The target was a barstar (barnase inhibitor) domain-containing protein from Arenimonas: MSVLWFDGLLTQVHDAGVYFLPDDDIDELHEAAAVNRFPCLRVDLAGVRDKPGLLTKLSSVLELPQYFGNNWDALADVLGDLRMADTKGLVLLIEHSDDLREHARADFKAAMEVLQAASQEWAQRGAPFWAFIALSEPEFDALDAGP

The starting design was a 94-residue minibinder: DFIEILEELIREVKKSIDRAEKFGGSFGDLNLDDLEAVLGDGEDDEDKAFAALINRKIFRLRFRPFPANSEYLIEKLRDLLEELEEERRRRRDD

Folding the sequences together gives this model.
């Protein structure tokens, strides 16, 4: 029933961006990415609590070059230049961001904004770039709660 | 009959909106079996095209934009309801 529910969505270039996703849907996201032949790269932030740790993890997962400068401008530049732009699309799955959001919330938001800008740049070239922030079910449901 | 499928979906979406307004609830249990049957076994190309569109819109509701927007679910459910009701009207006029 749910096997293809992400399938038609991931190809929608104009919708690509940064989103929250509940943990229960992670397996279906992986399958949809595979069906579309999009790399789905897991960014596991367990234990990551600061900007240097975040940038190190992103550098490792994205296999960024050794000259990567470990700052937001450098990240934006390399995301725009990724050789993965020759693929039909890219999915980042960001897991276990709890520690980072607690200890370095502004840096987490800055990183997500860089990803959003990269997604928009990729869309101009006709390729979707998705980033999903995995949340527990209670945290995800809380997103719909009003103030 | 596709009109009956539309009627059931409209009723389910209205319930989802009511729950979201009262409880801030998640997307809920929209039953997609009838839409999937149309996509798989349906003979009418127009029915299949609309079913595919709606199926995609419903699946879009399974994630939320960054930064957080508490109005997103309700706004998208209302947009979906409007599209379903417009299609029902179009088919009843035929």
């Amino acid at each position: 029933m749910s096997v293809l529910w992400f399938d038609g969505l991931l190809t929608q270039v104009h919708d690509a961006g940064v989103y929250f996703l509940p943990d229960d849907d992670i397996d279906e996201l992986h399958e949809a990415a595979a069906v579309n032949r999009f790399p789905c790269l897991r960014v596991d932030l367990a234990g990551v609590r600061d900007k240097p740790g975040l940038l190190t993890k992103l550098s490792s997962v994205l296999e960024l070059p050794q000259y990567f400068g470990n700052n937001w401008d450098a990240l934006a530049d390399v995301l725009g230049d990724l050789r993965m732009a020759d693929t039909k699309g890219l999915v980042l799955l960001i897991e276990h961001s709890d520690d980072l959001r607690e200890h370095a919330r502004a840096d987490f938001k800055a990183a997500m904004e860089v990803l959003q800008a990269a997604s928009q740049e990729w869309a101009q070239r006709g390729a979707p770039f998705w980033a999903f922030i995995a949340l527990s079910e209670p945290e995800f449901d809380a997103l719909d709660a009003g103030p | 009959d596709f009109i009956e499928i539309l009627e059931e979906l409209i009723r389910e979406v209205k319930k989802s909106i009511d729950r979201a307004e009262k409880f801030g609830g998640s997307f809920g249990d929209l039953n997609l079996d009838d839409l999937e049957a149309v996509l798989g076994d349906g003979e009418d190309d127009e029915d299949k095209a609309f079913a595919a569109l709606i199926n995609r819109k419903i699946f879009r509701l399974r994630f939320r934009p960054f930064p957080a927007n508490s109005e997103y679910l309700i706004e998208k459910l209302r947009d979906l309801l409007e599209e379903l009701e417009e299609e029902r009207r179009r088919r009843r006029d035929d």

The binder's third helix lay against target Trp5, Leu9, Gln12 and Asp15. The following loop hydrogen-bonded to the backbone of target strand residues Val18 and Phe20, and set binder Phe63 and Phe66 against two largely hydrophobic patches. All structures and binding effects here were computed rather than measured, and may be mistaken.

The p.Ala51Asn/p.Arg60Lys design, modelled in complex with the target, was seemingly a stronger binder and became the current lead. Both edits lay in helix 3, where position 51 made no lasting target contact before or after. Lys60 kept the salt bridge to target Asp15 but gave up arginine's packing on Leu9 and Asp15 and its hydrogen bond to Tyr19. Those losses did not explain the gain, and neither edit could be credited alone.

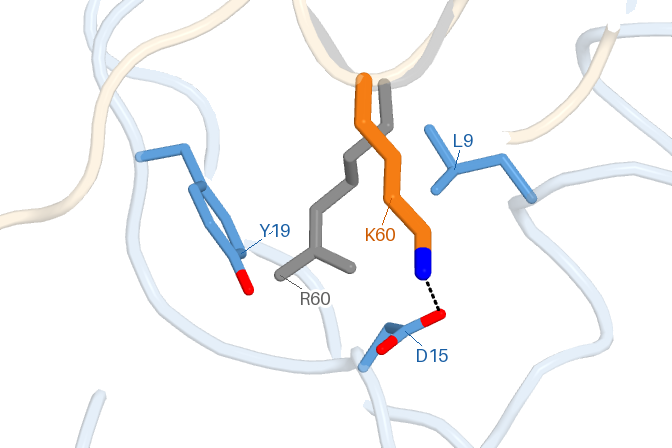
The p.Arg60Lys edit, with the old side chain gray, the new one orange, and target Leu9, Asp15 and Tyr19 blue. The close-ups each come from a single predicted structure, whose polar contacts are dashed; the text follows the consensus of the predictions, so the two can differ.

Taken together, p.Arg62Lys/p.Ser70Pro were predicted to leave binding about as tight as in the current lead, and were not kept. Position 62, in helix 3, traded a salt bridge with target Asp25 for packing on Met1, while loop position 70 moved from target Asp144 to Ala145 and Gly146. Either the bridge mattered little or the new contacts made up for it.

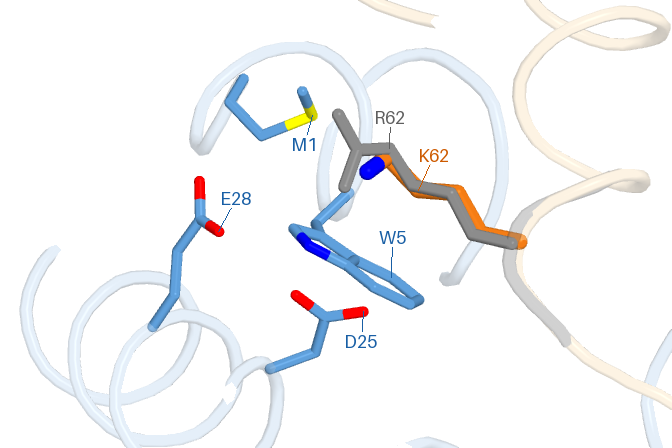
The p.Arg62Lys edit beside target Met1, Trp5, Asp25 and Glu28.

The computed binding call for p.Phe63Met was no change, so the current lead stood. Methionine touched the same target residues as phenylalanine, Leu9, Tyr19 and Phe132, suggesting that a flexible hydrophobic chain could stand in for the ring at this loop position.

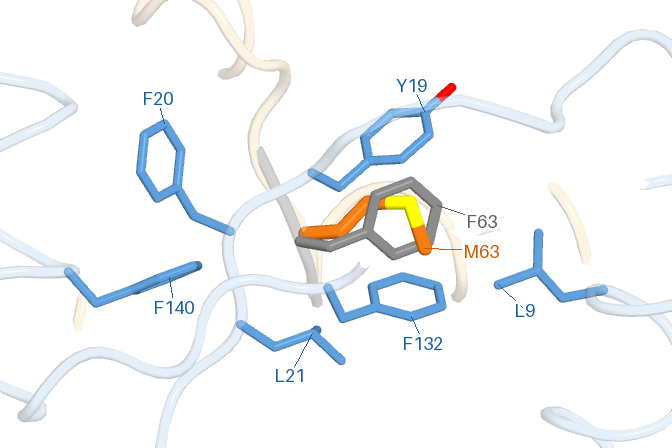
The p.Phe63Met edit among target Leu9, Tyr19 and Phe132.

Modelled on the target, p.Phe63Tyr appeared to bind more strongly, and it joined Asn51 and Lys60 in the current lead. Tyrosine stayed against target Tyr19 and Phe132 but exchanged Leu9 for Trp130. Binder Arg56 and Arg62 also regained target Leu9 and Trp5, respectively. The hydroxyl may have favored a better seat for the ring among the target's aromatics, though it showed no hydrogen bond to the target.

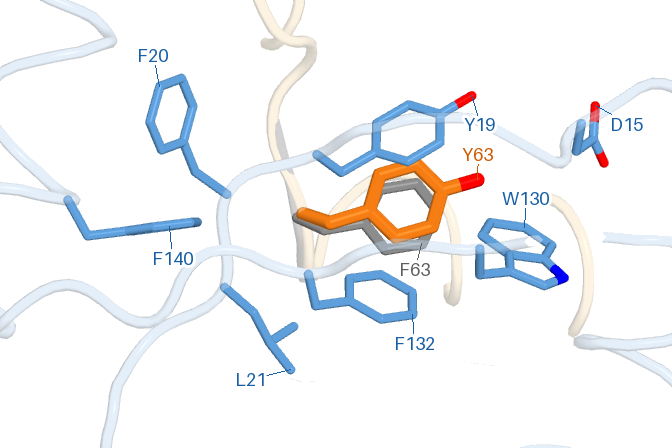
The p.Phe63Tyr edit among target Tyr19, Trp130 and Phe132.

The p.Arg62Met/p.Ser70Trp design was expected to bind far less tightly than the current lead and was dropped. Binder Arg62 had rested on target Trp5, and binder Ser70 on target Asp144. The new complex could not be placed reliably, so any blame on the lost charge or the bulky indole remained conjecture.

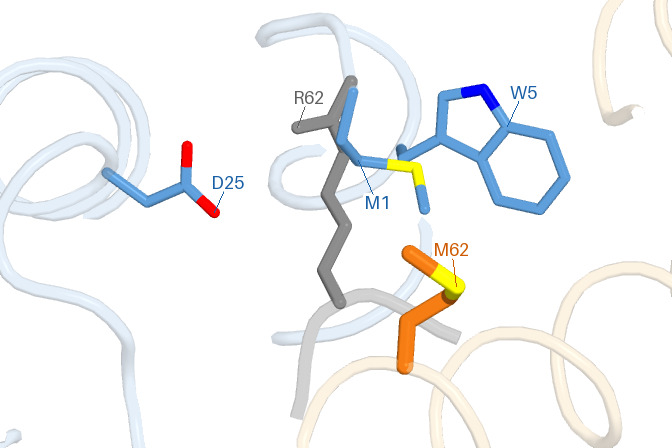
The p.Arg62Met edit beside target Met1, Trp5 and Asp25.

For p.Asp29Leu/p.Ala49Arg, the predicted call was a large loss. Neither loop position 29 nor position 49 in helix 3 held a target contact before or after. Elsewhere, binder Arg56 left target Leu9 and Gln12, and binder Tyr63 swapped target Trp130 for Leu9, hinting at an indirect effect through the binder's fold.

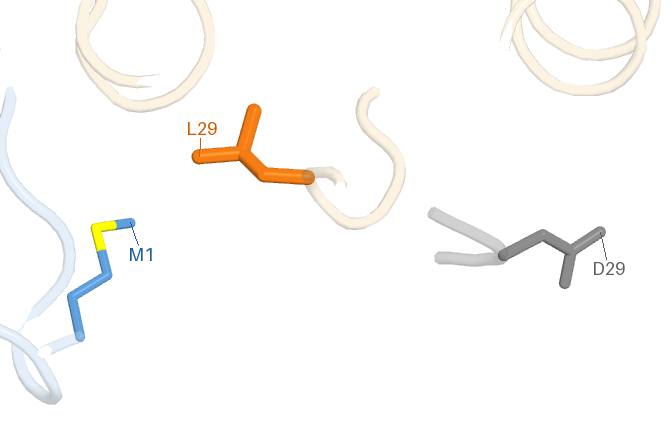
The p.Asp29Leu edit with target Met1, the old binder superposed on the new pose.

In its modelled complex, p.Ala52Leu/p.Ala68Arg looked like a weaker binder. Leu52 reached from helix 3 to target Leu4 and Trp5, which alanine had not engaged. In the loop, Ala68 had grazed target Phe20 and Leu143, whereas arginine only brushed Leu143. Binder Arg56, Arg62 and Ser70 lost target Gln12, Trp5 and Asp144, respectively, so the added packing may have come at the expense of existing contacts.

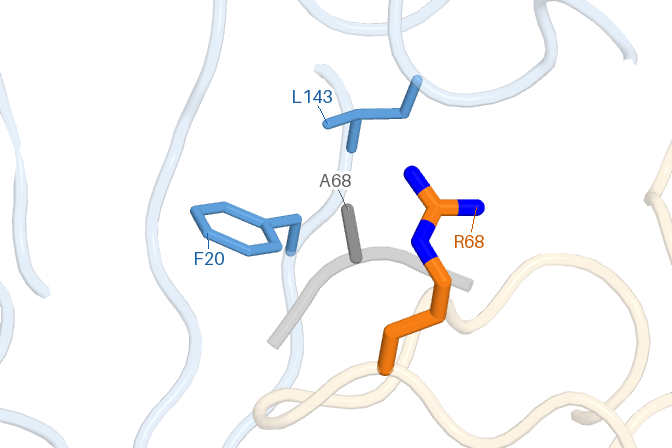
The p.Ala68Arg edit beside target Phe20 and Leu143.

The p.Phe27Glu/p.Phe66Met design was predicted to bind about as tightly as the current lead, which stayed in place. Loop position 27 had no persistent target contact in either form. Met66 kept the backbone hydrogen bond to target Val18 and the packing on Val18, Phe20 and Met112, while losing Lys109 and Ile133. Methionine apparently covered enough of this patch, at least alongside binder Glu27.

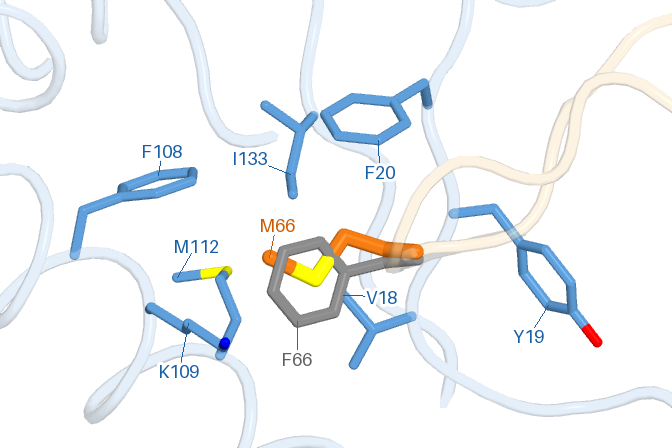
The p.Phe66Met edit among target Val18, Phe20, Lys109, Met112 and Ile133.

The computed call for p.Asp29Leu by itself was a large loss, so this edit needed no help from Arg49 to do harm. Position 29 again stayed off the target, and binder Arg56 again lost target Leu9 and Gln12. Aspartate may have supported the binder's loop in a way that a greasy leucine could not, though the contacts did not establish this.

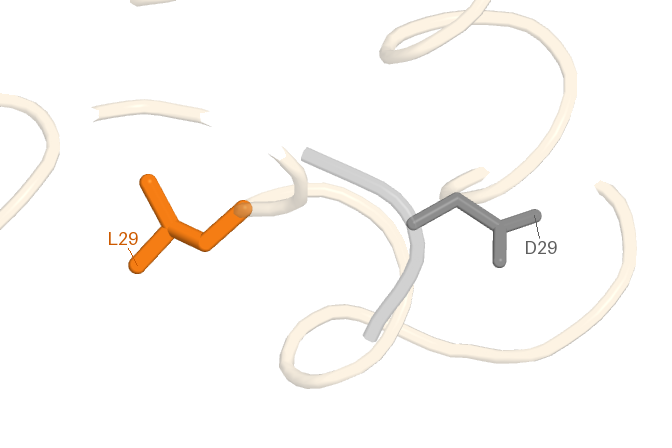
The p.Asp29Leu edit, with the old binder overlaid on the new pose and no target residue near enough to draw.

Taken alone, p.Phe2Lys was expected to bind much less tightly than the current lead. Neither residue engaged the target from helix 1, yet binder Tyr63 lost target Trp130, and binder Ser70 and Leu73 both left target Asp144. Replacing a hydrophobic ring with a charge possibly disturbed the binder's own packing.

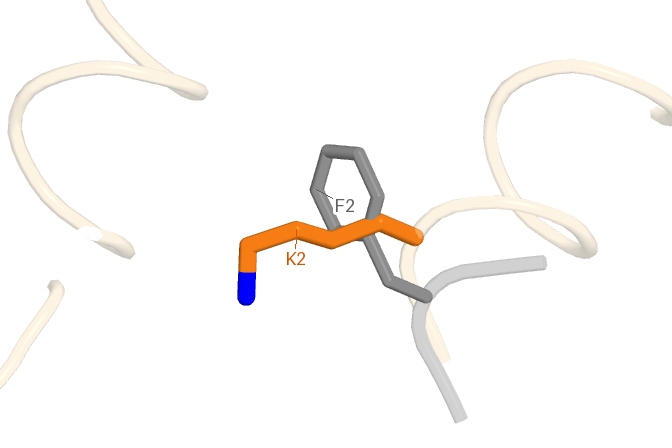
The p.Phe2Lys edit, with the old binder superposed on the new pose and no target residue within drawing range.

The predicted call for p.Arg62Lys/p.Pro65Phe was a large loss. Lys62 only skimmed target Trp5 and Phe140, while Phe65 kept proline's contact with target Tyr19 and added Gln116. The binder shifted, taking its Phe59 off target Trp5 and its Tyr63 off target Trp130 and Phe132. Lys62 had been tolerated in another pairing, so suspicion fell on losing proline's restraint of the loop, although that edit was not isolated.

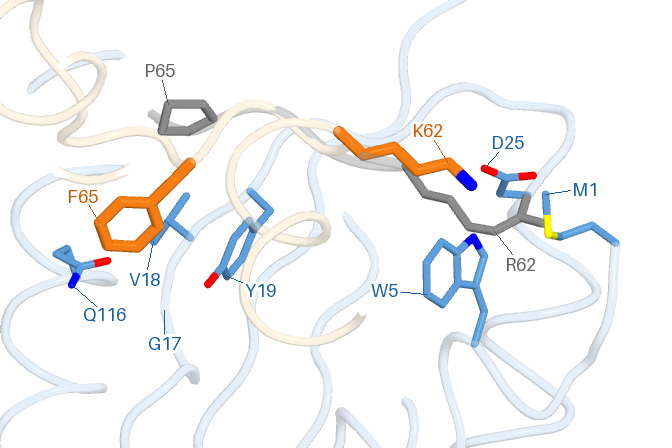
The p.Arg62Lys/p.Pro65Phe edits with target Trp5, Tyr19, Asp25 and Gln116.

Modelled with the target, p.Phe66Leu seemed a far weaker binder. Phenylalanine had spanned target Val18, Phe20, Lys109, Met112 and Ile133; with leucine, no trustworthy arrangement emerged. A shorter, branched side chain perhaps could not fill a patch that suited a flat ring or a flexible methionine.

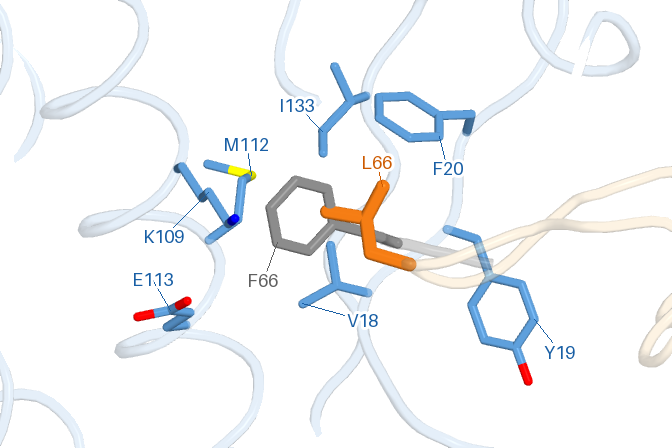
The p.Phe66Leu edit among target Val18, Phe20, Met112 and Ile133.

On its own, p.Arg56Lys was predicted to bind about as tightly as the current lead and was not adopted. Lysine lay against target Leu9 and Gln12 just as arginine had, suggesting that this helix 3 position used the aliphatic stem more than the particular charged tip.

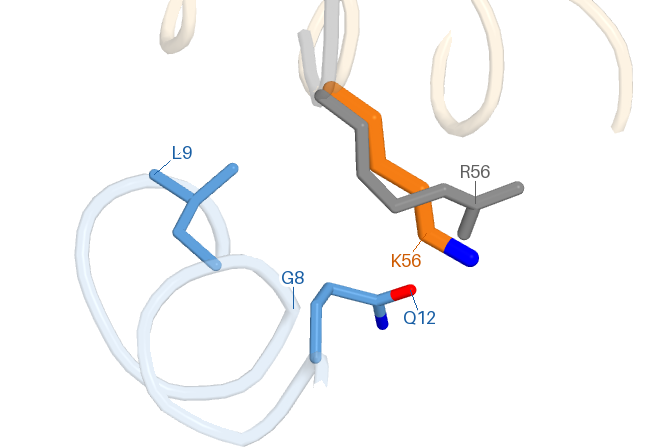
The p.Arg56Lys edit beside target Gly8, Leu9 and Gln12.

The computed call for p.Tyr63Met/p.Phe66Trp was a loss. Met63 retained tyrosine's aromatic partners and added target Leu21. Trp66 kept the backbone bond to target Val18 but exchanged Lys109 and Ile133 for Glu113, and the binder moved on the site. The larger indole may have forced that move, though giving up tyrosine could also have accounted for the loss.

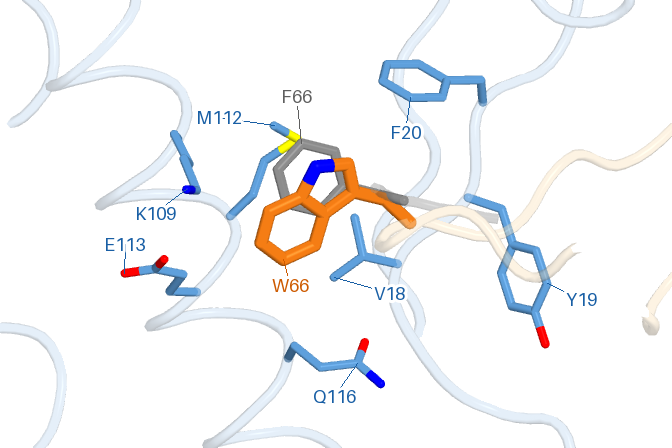
The p.Phe66Trp edit among target Val18, Phe20, Met112 and Glu113.

The p.Tyr63Trp design, modelled in the complex, appeared a much weaker binder. Tryptophan kept target Tyr19, Trp130 and Phe132 and added Leu9 and Leu21. However, the binder was displaced, and its Arg56, Arg62 and Ser70 lost target Gln12, Trp5 and Asp144, respectively. The indole was probably too bulky, and a new salt bridge from binder Lys76 to target Asp15 did not compensate.

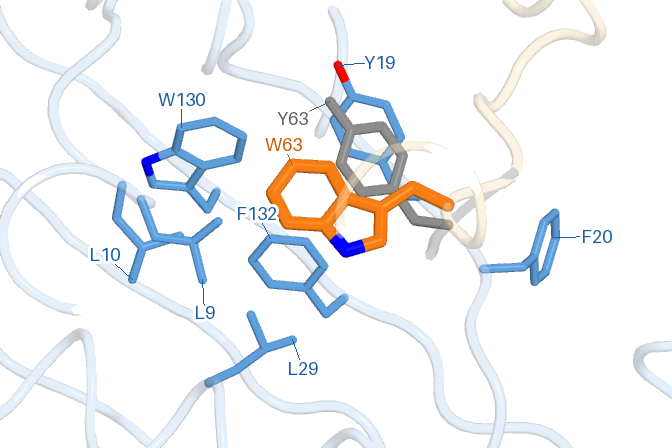
The p.Tyr63Trp edit among target Leu9, Tyr19, Trp130 and Phe132.

The best design overall carried p.Ala51Asn/p.Arg60Lys/p.Phe63Tyr, had a confidently modelled interface, and was predicted to bind far better than the start: DFIEILEELIREVKKSIDRAEKFGGSFGDLNLDDLEAVLGDGEDDEDKAFNALINRKIFKLRYRPFPANSEYLIEKLRDLLEELEEERRRRRDD

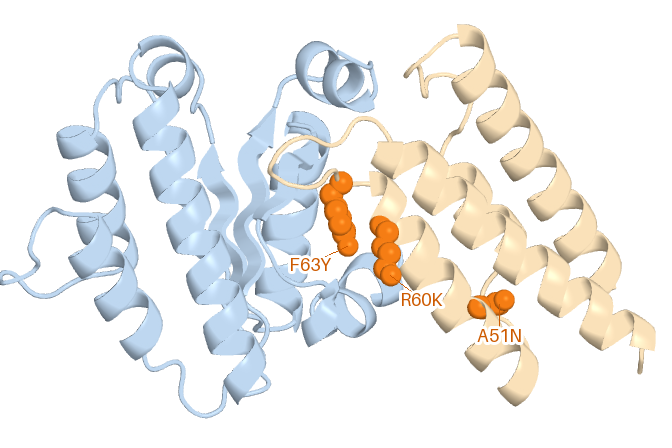
The whole final complex, with the target pale blue, the binder pale orange, and side chains changed from the start as orange spheres.

The predictions favored a binder loop paired with the target strand through backbone bonds from its Arg64 and Phe66, with Arg64 also packing on target Phe20, Phe140 and Leu143 and forming a salt bridge to Asp144. Against the target's aromatic cluster, binder position 63 did best with tyrosine, accepted phenylalanine or methionine, and fared badly with tryptophan. Position 66 favored phenylalanine over leucine, with methionine tolerated in a paired edit, and proline looked the safer choice at 65.

Along helix 3, the models favored arginine or lysine at 56 against target Leu9 and Gln12, and retained hydrophobic Phe59 against target Trp5, Leu9 and Leu10, a positive charge at 60 facing target Asp15, and Arg62 on target Trp5. They argued against gaining contacts with bulk that displaced the binder, and against treating its Phe2 and Asp29 as free to change simply because they lay outside the interface.